# Fitting a nanobody to a FluMu domain protein

How can a binder cover greasy side chains while satisfying the charges and backbone groups beside them? That is the problem posed by a patch of helices and loops on the Mu-like prophage FluMu N-terminal domain-containing protein from Azospirillum.

Target sequence: MAKLRLLATVKVAKETTLRPGAVIEVKDPEDEQAASLVARGFARWVKPGDEAEGEALPLDRIIAAIGKLDPANAKHFKGGKPELKALGDVLGADITADQRDQAWAALQG

Starting nanobody: QLQLVESGGGLVQAGGSMRLSCAASRNVNYYVMGWHRQAPGKQRELVAKILLGATTYADSVKGRFTISRDNTKNTVYLQMNSLKVEDTAVYYCAAANIPTRSLYWGQGTQVTVSS

A model of the two together, with the target as the first chain:
């Protein structure tokens, strides 16, 4: 199976809209809808071994999003780290654990 | 050690404007900078915070107050417009490093809004 990462907000079904950074599985790598999304710049293929790579967001945007979270809110922080879903909601895009961890490390200074 | 020095408080008529400043003694680029306030007999509450341009405001001040920062001067500002008597409080500058849980406070500056 091949994977496609969205680069824009895309309606992928009648009642399903995905945001930048979302990864969808494509059973047929020659699928015409997937190829169309890539050709229009709305998605890119995810290389084997790169599934953890996130949306190409500036690190400072992710760091800033941590600053909008509430440290006392358990939906925002678990285990002393910011939650991926909470950051994605602030950013309007899905990010990976590697992106979150890089931003977290930069804040530690 | 980080020191924060507030300035700009005072007496202002309701409907008026005032700008508070907070100078940090060193680089605070990756600190969450913020303003909190404490009215007599009440607990200190968050007014606004900022990290790298991302801002958060208390519901009571949205649309009236603007937090900003000048990183070249290590200074954070609070522009307060359309002031109300209920905005009367001591305003404190705060700097927080979230991962280390370090929290620093300024001395506070009084803002009094007269009707």
């Amino acid at each position: 199976m091949a994977k496609l990462r969205l680069l824009a907000t895309v309606k992928v079904a009648k009642e399903t809209t995905l945001r930048p950074g979302a990864v969808i599985e494509v059973k047929d790598p020659e699928d015409e809808q997937a190829a169309s999304l890539v050709a229009r710049g709305f998605a890119r293929w995810v290389k084997p071994g790169d599934e953890a790579e996130g949306e190409a967001l500036p690190l400072d945007r992710i760091i800033a999003a941590i600053g909008k979270l509430d440290p006392a809110n358990a939906k925002h922080f678990k285990g002393g780290k910011p939650e991926l879903k909470a950051l994605g909601d602030v950013l309007g895009a899905d990010i990976t654990a590697d992106q979150r961890d890089q931003a977290w490390a930069a804040l530690q200074g | 050690q980080l020191q924060l020095v507030e300035s700009g408080g005072g007496l202002v008529q309701a409907g008026g404007s005032m700008r508070l400043s907070c100078a940090a003694s060193r680089n605070v680029n990756y600190y969450v900078m913020g303003w909190h306030r404490q009215a007599p007999g009440k607990q200190r509450e968050l007014v606004a915070k900022i990290l790298l341009g991302a801002t958060t405001y208390a519901d009571s001040v949205k649309g009236r107050f603007t937090i900003s920062r000048d990183n070249t001067k290590n200074t954070v500002y609070l522009q307060m417009n359309s002031l109300k008597v209920e905005d009367t409080a001591v305003y404190y500058c705060a700097a927080a490093n979230i991962p280390t849980r370090s929290l620093y406070w300024g001395q506070g500056t009084q803002v009094t809004v007269s009707s």

All structures and binding effects here come from prediction, not measurement. Numbering runs sequentially along each chain, without an antibody scheme, and CDR1 to CDR3 are the nanobody's binding loops. Each round alters the incumbent, the best design so far. The starting design has no reliable placement on the target.

## Round 1: L52Y

Following L52Y in CDR2, how does the binder compare with the incumbent?

Prediction: It binds worse. Leucine gives way to a larger aromatic side chain, but neither version docks convincingly, so contacts cannot explain the loss.

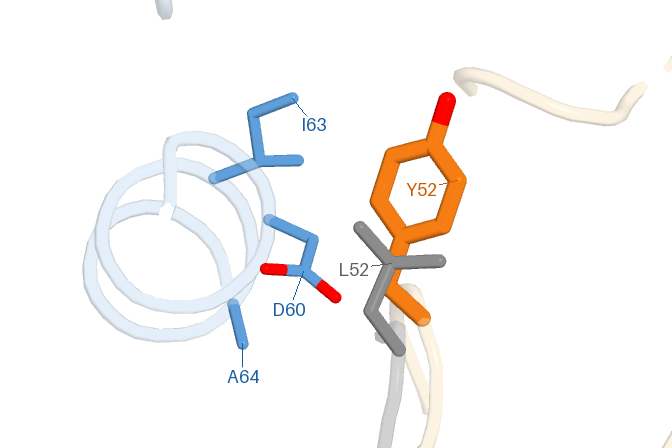
L52Y near target D60, I63 and A64, with the old side chain gray, the new one orange and target residues blue. The close-ups each come from a single predicted structure, whose polar contacts are dashed; the text counts only contacts that most of the models share.

## Round 2: P99N

Does the P99N variant bind less or more avidly than the incumbent?

Prediction: Less avidly. Replacing proline with asparagine may loosen CDR3, though without a dependable pose that is conjecture.

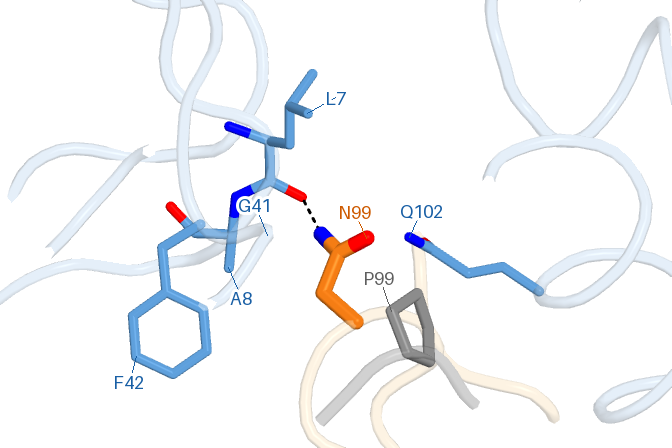
P99N near target L7, F42 and Q102, with the old binder laid onto the new pose.

## Round 3: N97D

Does N97D help, hurt or make no difference?

Prediction: It hurts. This CDR3 side chain keeps its size and gains a negative charge. The binder's placement stays uncertain, as does the cause.

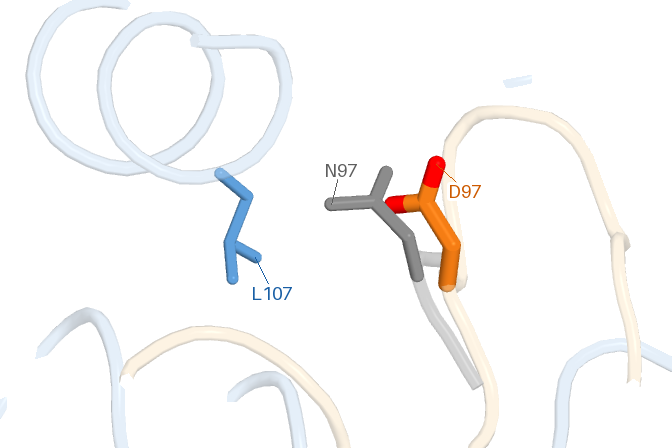
N97D beside target L107.

## Round 4: K49F + L51F

How does binding compare after K49F + L51F?

Prediction: It is worse. CDR2 loses a positive charge and gains two aromatic rings without settling on the target. The two effects cannot be separated.

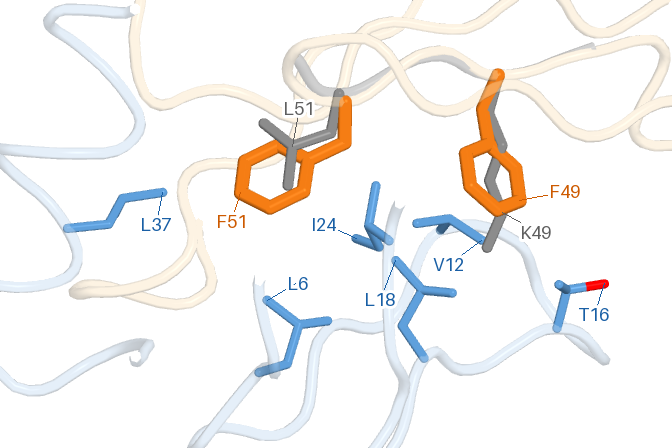
K49F + L51F near target L6, L18 and I24, with the old binder overlaid on the new pose.

## Round 5: L52D

Is the L52D variant a weaker or stronger binder?

Prediction: Weaker. Aspartate, like tyrosine, fares worse than leucine here. This hints at a preference for aliphatic side chains, although no trustworthy pose supports it. The starting design remains the incumbent.

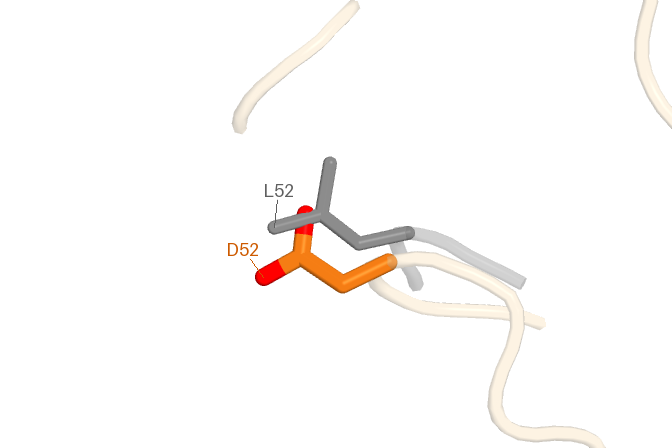
L52D, with no target residue close enough to be drawn.

## Round 6: Y30K + T55P

Is Y30K + T55P helpful, harmful or neutral?

Prediction: Helpful, and both changes carry forward. The binder now takes a credible pose. In CDR1, K30 lies against target L107 and hydrogen-bonds to the backbone of target A106. In CDR2, the backbone of P55 hydrogen-bonds to target K68.

Lysine plausibly suits this helix end, offering a hydrocarbon stem to leucine and a charged tip to exposed carbonyls, while proline may steady CDR2. Neither change can take the credit alone.

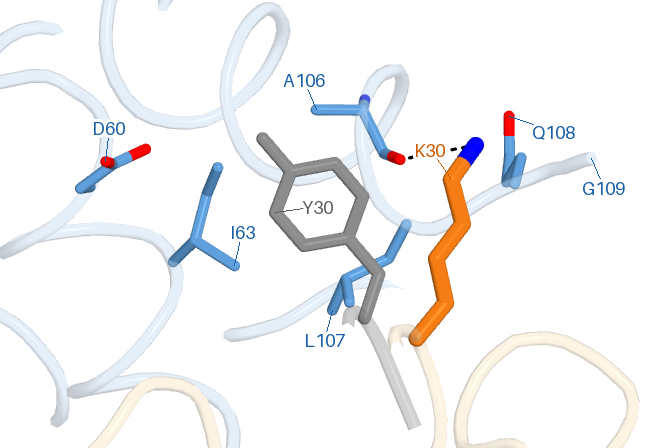
Y30K near target A106, L107, Q108 and G109.

## Round 7: L52I

Following L52I, how does the binder compare with the incumbent?

Prediction: It binds better and becomes the incumbent. Binder I52 touches target D60, I63 and A64, just as leucine does. Nearby, the backbone of binder A54 gains a hydrogen bond to target K68, while binder K49 loses one to the backbone of target G67. Isoleucine branches closer to the backbone, which may seat CDR2 more comfortably against the helix.

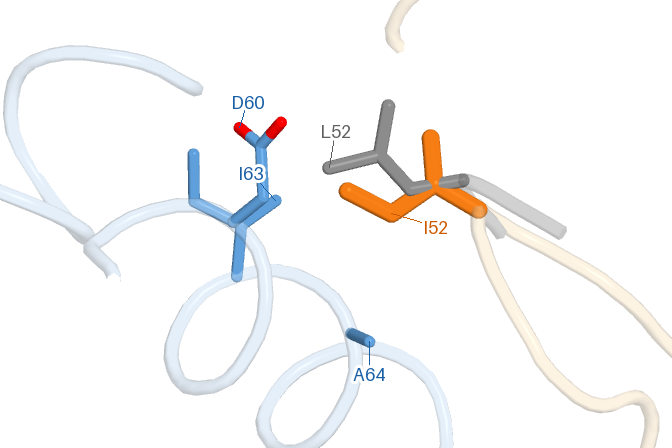
L52I against target D60, I63 and A64.

## Round 8: K30T + P99H

Does K30T + P99H bind less or more avidly?

Prediction: Far less avidly. In the incumbent, K30 bonds to the backbone of target A106, and P99 rests on target W104, L107 and Q108. The variant has no reliable pose. Threonine may lack the reach and histidine may fit poorly, but their shares of the loss are unknown.

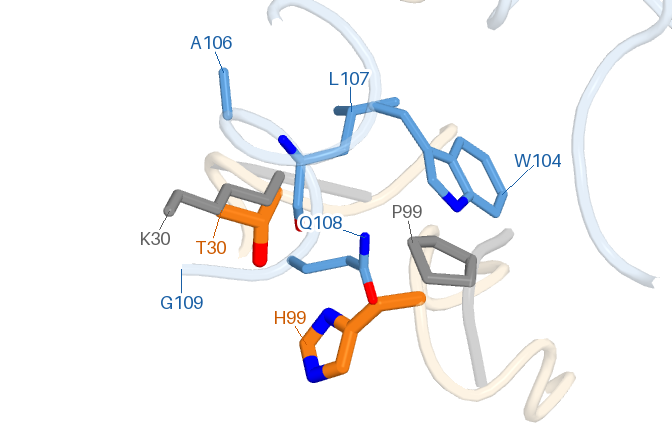
K30T + P99H near target W104, A106 and L107, with the variant laid onto the earlier design's pose.

## Round 9: I98L

Does I98L in CDR3 help, hurt or leave binding alone?

Prediction: It helps greatly and is kept. Binder I98 contacts target I66, F77 and W104; L98 retains I66 and W104 but trades F77 for P71. The two side chains have the same size and similar greasiness, so shape is the likely cause: branching farther from the backbone seems to suit this hydrophobic patch.

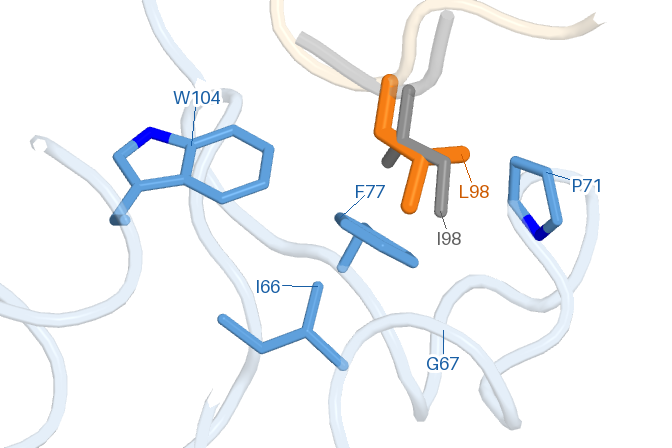
I98L among target I66, P71, F77 and W104.

## Round 10: K49N

How does the binder fare after K49N?

Prediction: It binds far worse. In the current incumbent, K49 lies along target K68 and hydrogen-bonds to the backbone of target L69. With asparagine, the placement becomes uncertain. An amide can also donate hydrogen bonds, but this one is probably too short to span the gap, and it lacks lysine's charge.

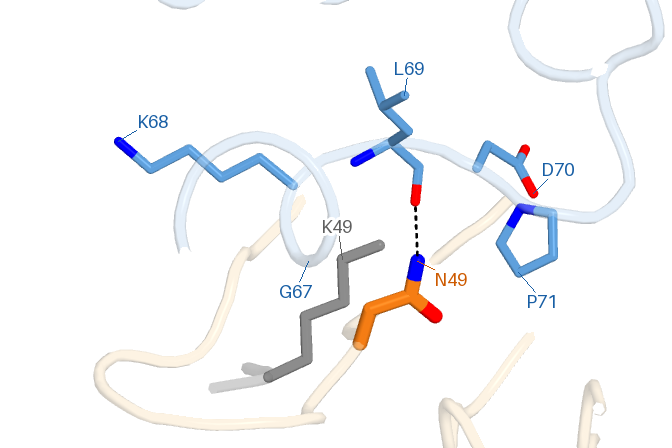
K49N near target G67, K68 and L69.

## Round 11: A54Y

Does A54Y in CDR2 bind less or more tightly than the incumbent?

Prediction: Far less tightly. Binder A54 uses its backbone to bond to target K68. Y54 instead hydrogen-bonds to target D60 and presses against D60 and A64, both of which binder I52 stops touching. Binder K49 regains its bond to the target G67 backbone. The ring appears to displace its neighbor, so the new contacts may cost more than they supply.

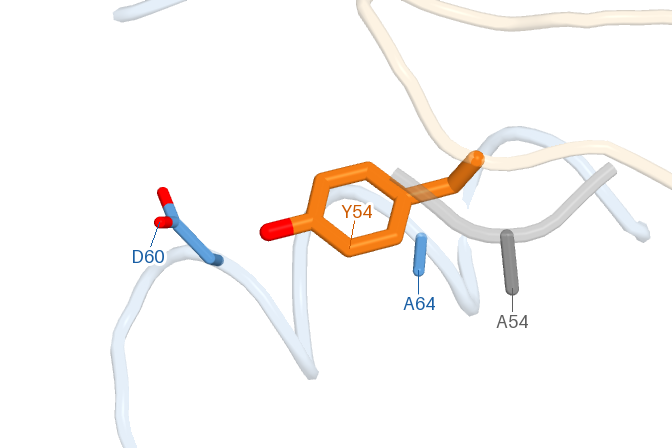
A54Y near target D60 and A64, with the old binder superimposed on the new pose.

## Round 12: K30Y + I52L

Does restoring two starting residues, K30Y + I52L, help or hurt?

Prediction: It hurts badly. Binder Y30 touches target I63 and L107 but lacks the backbone hydrogen bond that K30 now makes to target Q108. Binder L52 keeps target D60 and I63 but misses A64.

Elsewhere, binder A54 loses its bond to target K68, and binder L98 leaves target P71. Binder K49 and N97 gain bonds to the backbones of target G67 and L107, and binder L51 reaches target A64, apparently without compensating. Round 7 suggests that I52L causes part of the loss.

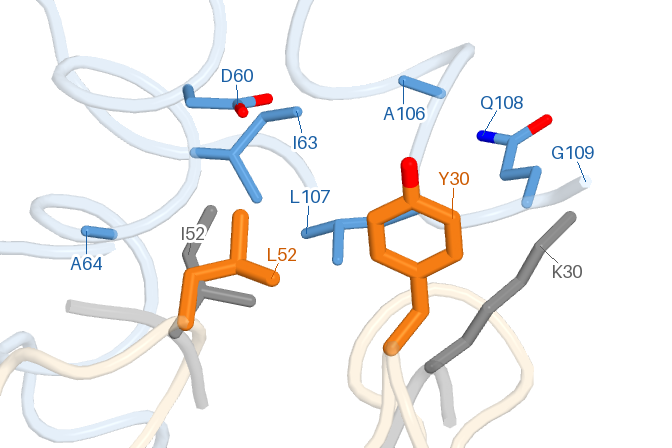
K30Y + I52L near target D60, I63, A64, L107 and Q108.

## Round 13: I52V

Following I52V, how does binding compare with the incumbent's?

Prediction: It is worse. Valine retains target I63 and A64 but no longer reaches D60. It branches like isoleucine and is one carbon smaller, suggesting that this position needs length as well as branching.

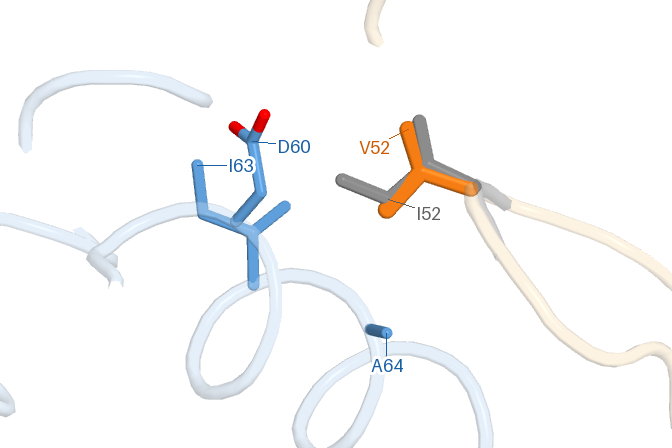
I52V beside target D60, I63 and A64.

## Round 14: R101I

Does the R101I variant bind less or more avidly?

Prediction: Less avidly. In CDR3, R101 only grazes target G80, and isoleucine makes no lasting contact. So small a difference explains little, though lost charge or an exposed greasy side chain could matter.

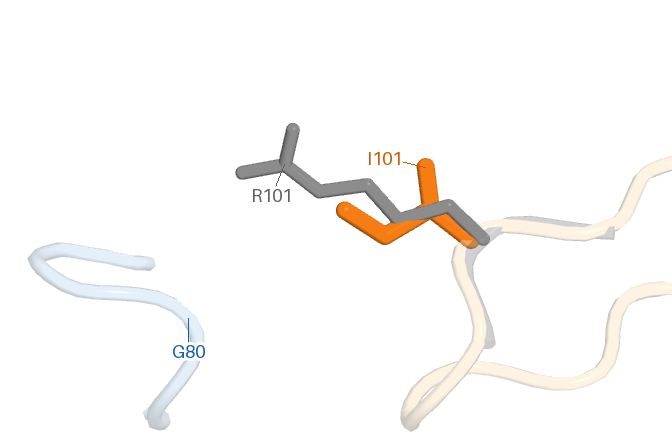
R101I near target G80.

## Round 15: A54Q + P99Y

Is A54Q + P99Y helpful, harmful or neutral?

Prediction: Very harmful. The incumbent's A54 bonds to target K68, and its P99 sits against target W104, L107 and Q108. With both enlarged, the binder no longer docks convincingly. Crowding is plausible, but this round cannot say where.

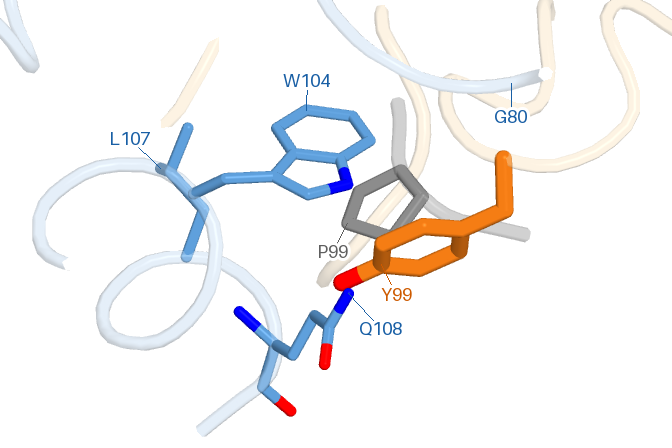
P99Y near target G80, W104, L107 and Q108.

## Round 16: P99Y

How does P99Y alone compare with the incumbent?

Prediction: It binds worse. Tyrosine keeps contact with target W104, L107 and Q108, and binder N97 even gains a hydrogen bond to the target L107 backbone. These contacts do not explain the decline; proline's compact, rigid ring may be what counts. The steeper loss in round 15 suggests that A54Q adds harm, at least alongside P99Y.

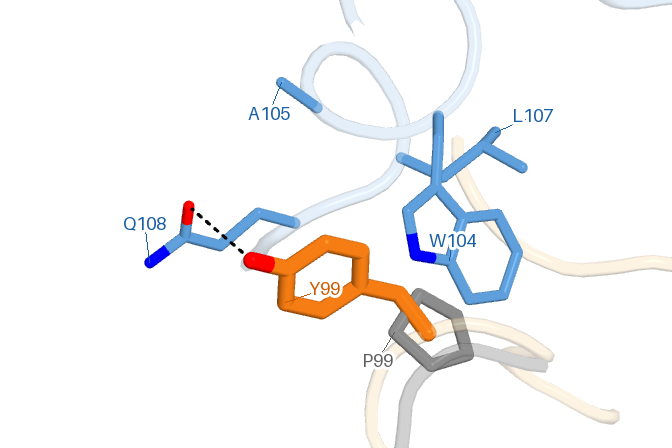
P99Y against target W104, A105, L107 and Q108.

## Round 17: V32L + T56D

Does V32L + T56D make a weaker or stronger binder?

Prediction: A much weaker one. In CDR1, V32 skims target G67, and leucine skims both G67 and P71. In CDR2, position 56 only brushes target K68 either way, so aspartate gains no evident salt bridge. Binder L98 loses contact with target I66, suggesting that one or both peripheral changes disturb the central packing.

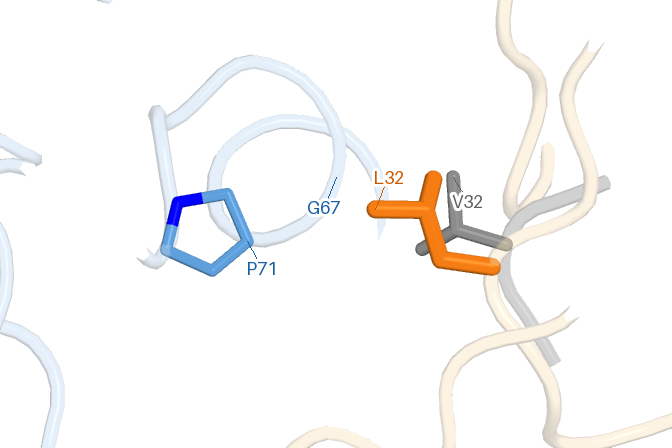
V32L near target G67 and P71.

## Round 18: V32T + P99V

Does V32T + P99V help, hurt or make no difference?

Prediction: It hurts greatly. Binder T32 still grazes target G67, and V99 meets target W104, L107 and Q108 as proline does, so the contacts leave the loss unexplained. Added polarity in CDR1, a looser CDR3 or both could be responsible.

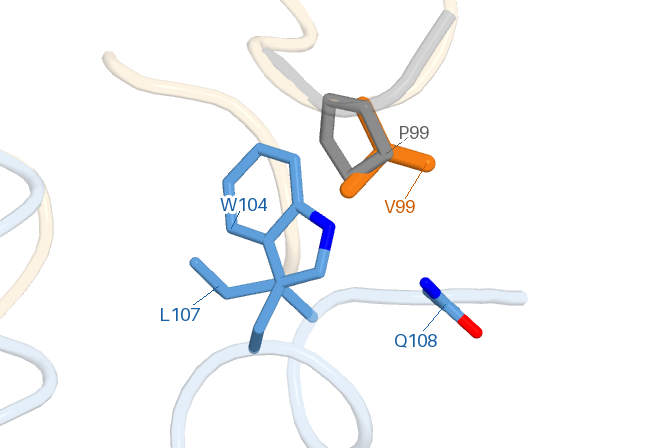
P99V beside target W104, L107 and Q108.

## The design with Y30K + L52I + T55P + I98L

The best design is the incumbent from round 9. It is predicted to bind far better than the start, with moderate confidence in the modelled interface.

Final sequence: QLQLVESGGGLVQAGGSMRLSCAASRNVNKYVMGWHRQAPGKQRELVAKILIGAPTYADSVKGRFTISRDNTKNTVYLQMNSLKVEDTAVYYCAAANLPTRSLYWGQGTQVTVSS

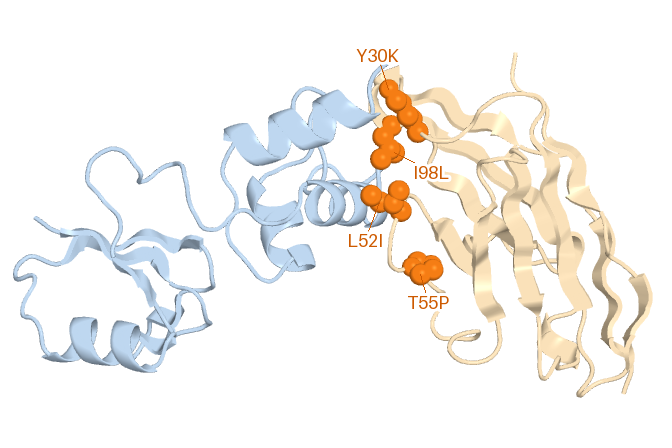
The final complex, with the target pale blue, the binder pale orange and side chains that differ from the start as orange spheres.

## What this target wants

The predictions favor closely fitted aliphatic side chains. Binder L98 covers target I66, P71 and W104, while binder I52 meets target D60, I63 and A64. Shape matters: leucine is preferred at 98, but isoleucine at 52. Binder L51 bridges target I63, G67 and L107, and binder P99, against target W104, L107 and Q108, outperforms each replacement tried alone.

Around this packing, the predictions favor long donors that reach the target's backbone: binder K30 to target Q108, and binder K49 to target L69. Binder position 54 does best small, with its backbone bonded to target K68. Binder P55 is retained, though its separate value is untested.

The predictions argue against shortening binder K49, enlarging A54, replacing P99 or putting isoleucine at 101, and they suggest caution at 32 and 56, which change only in pairs. Nor do they favor an extra hydrogen bond when it comes at the expense of existing packing.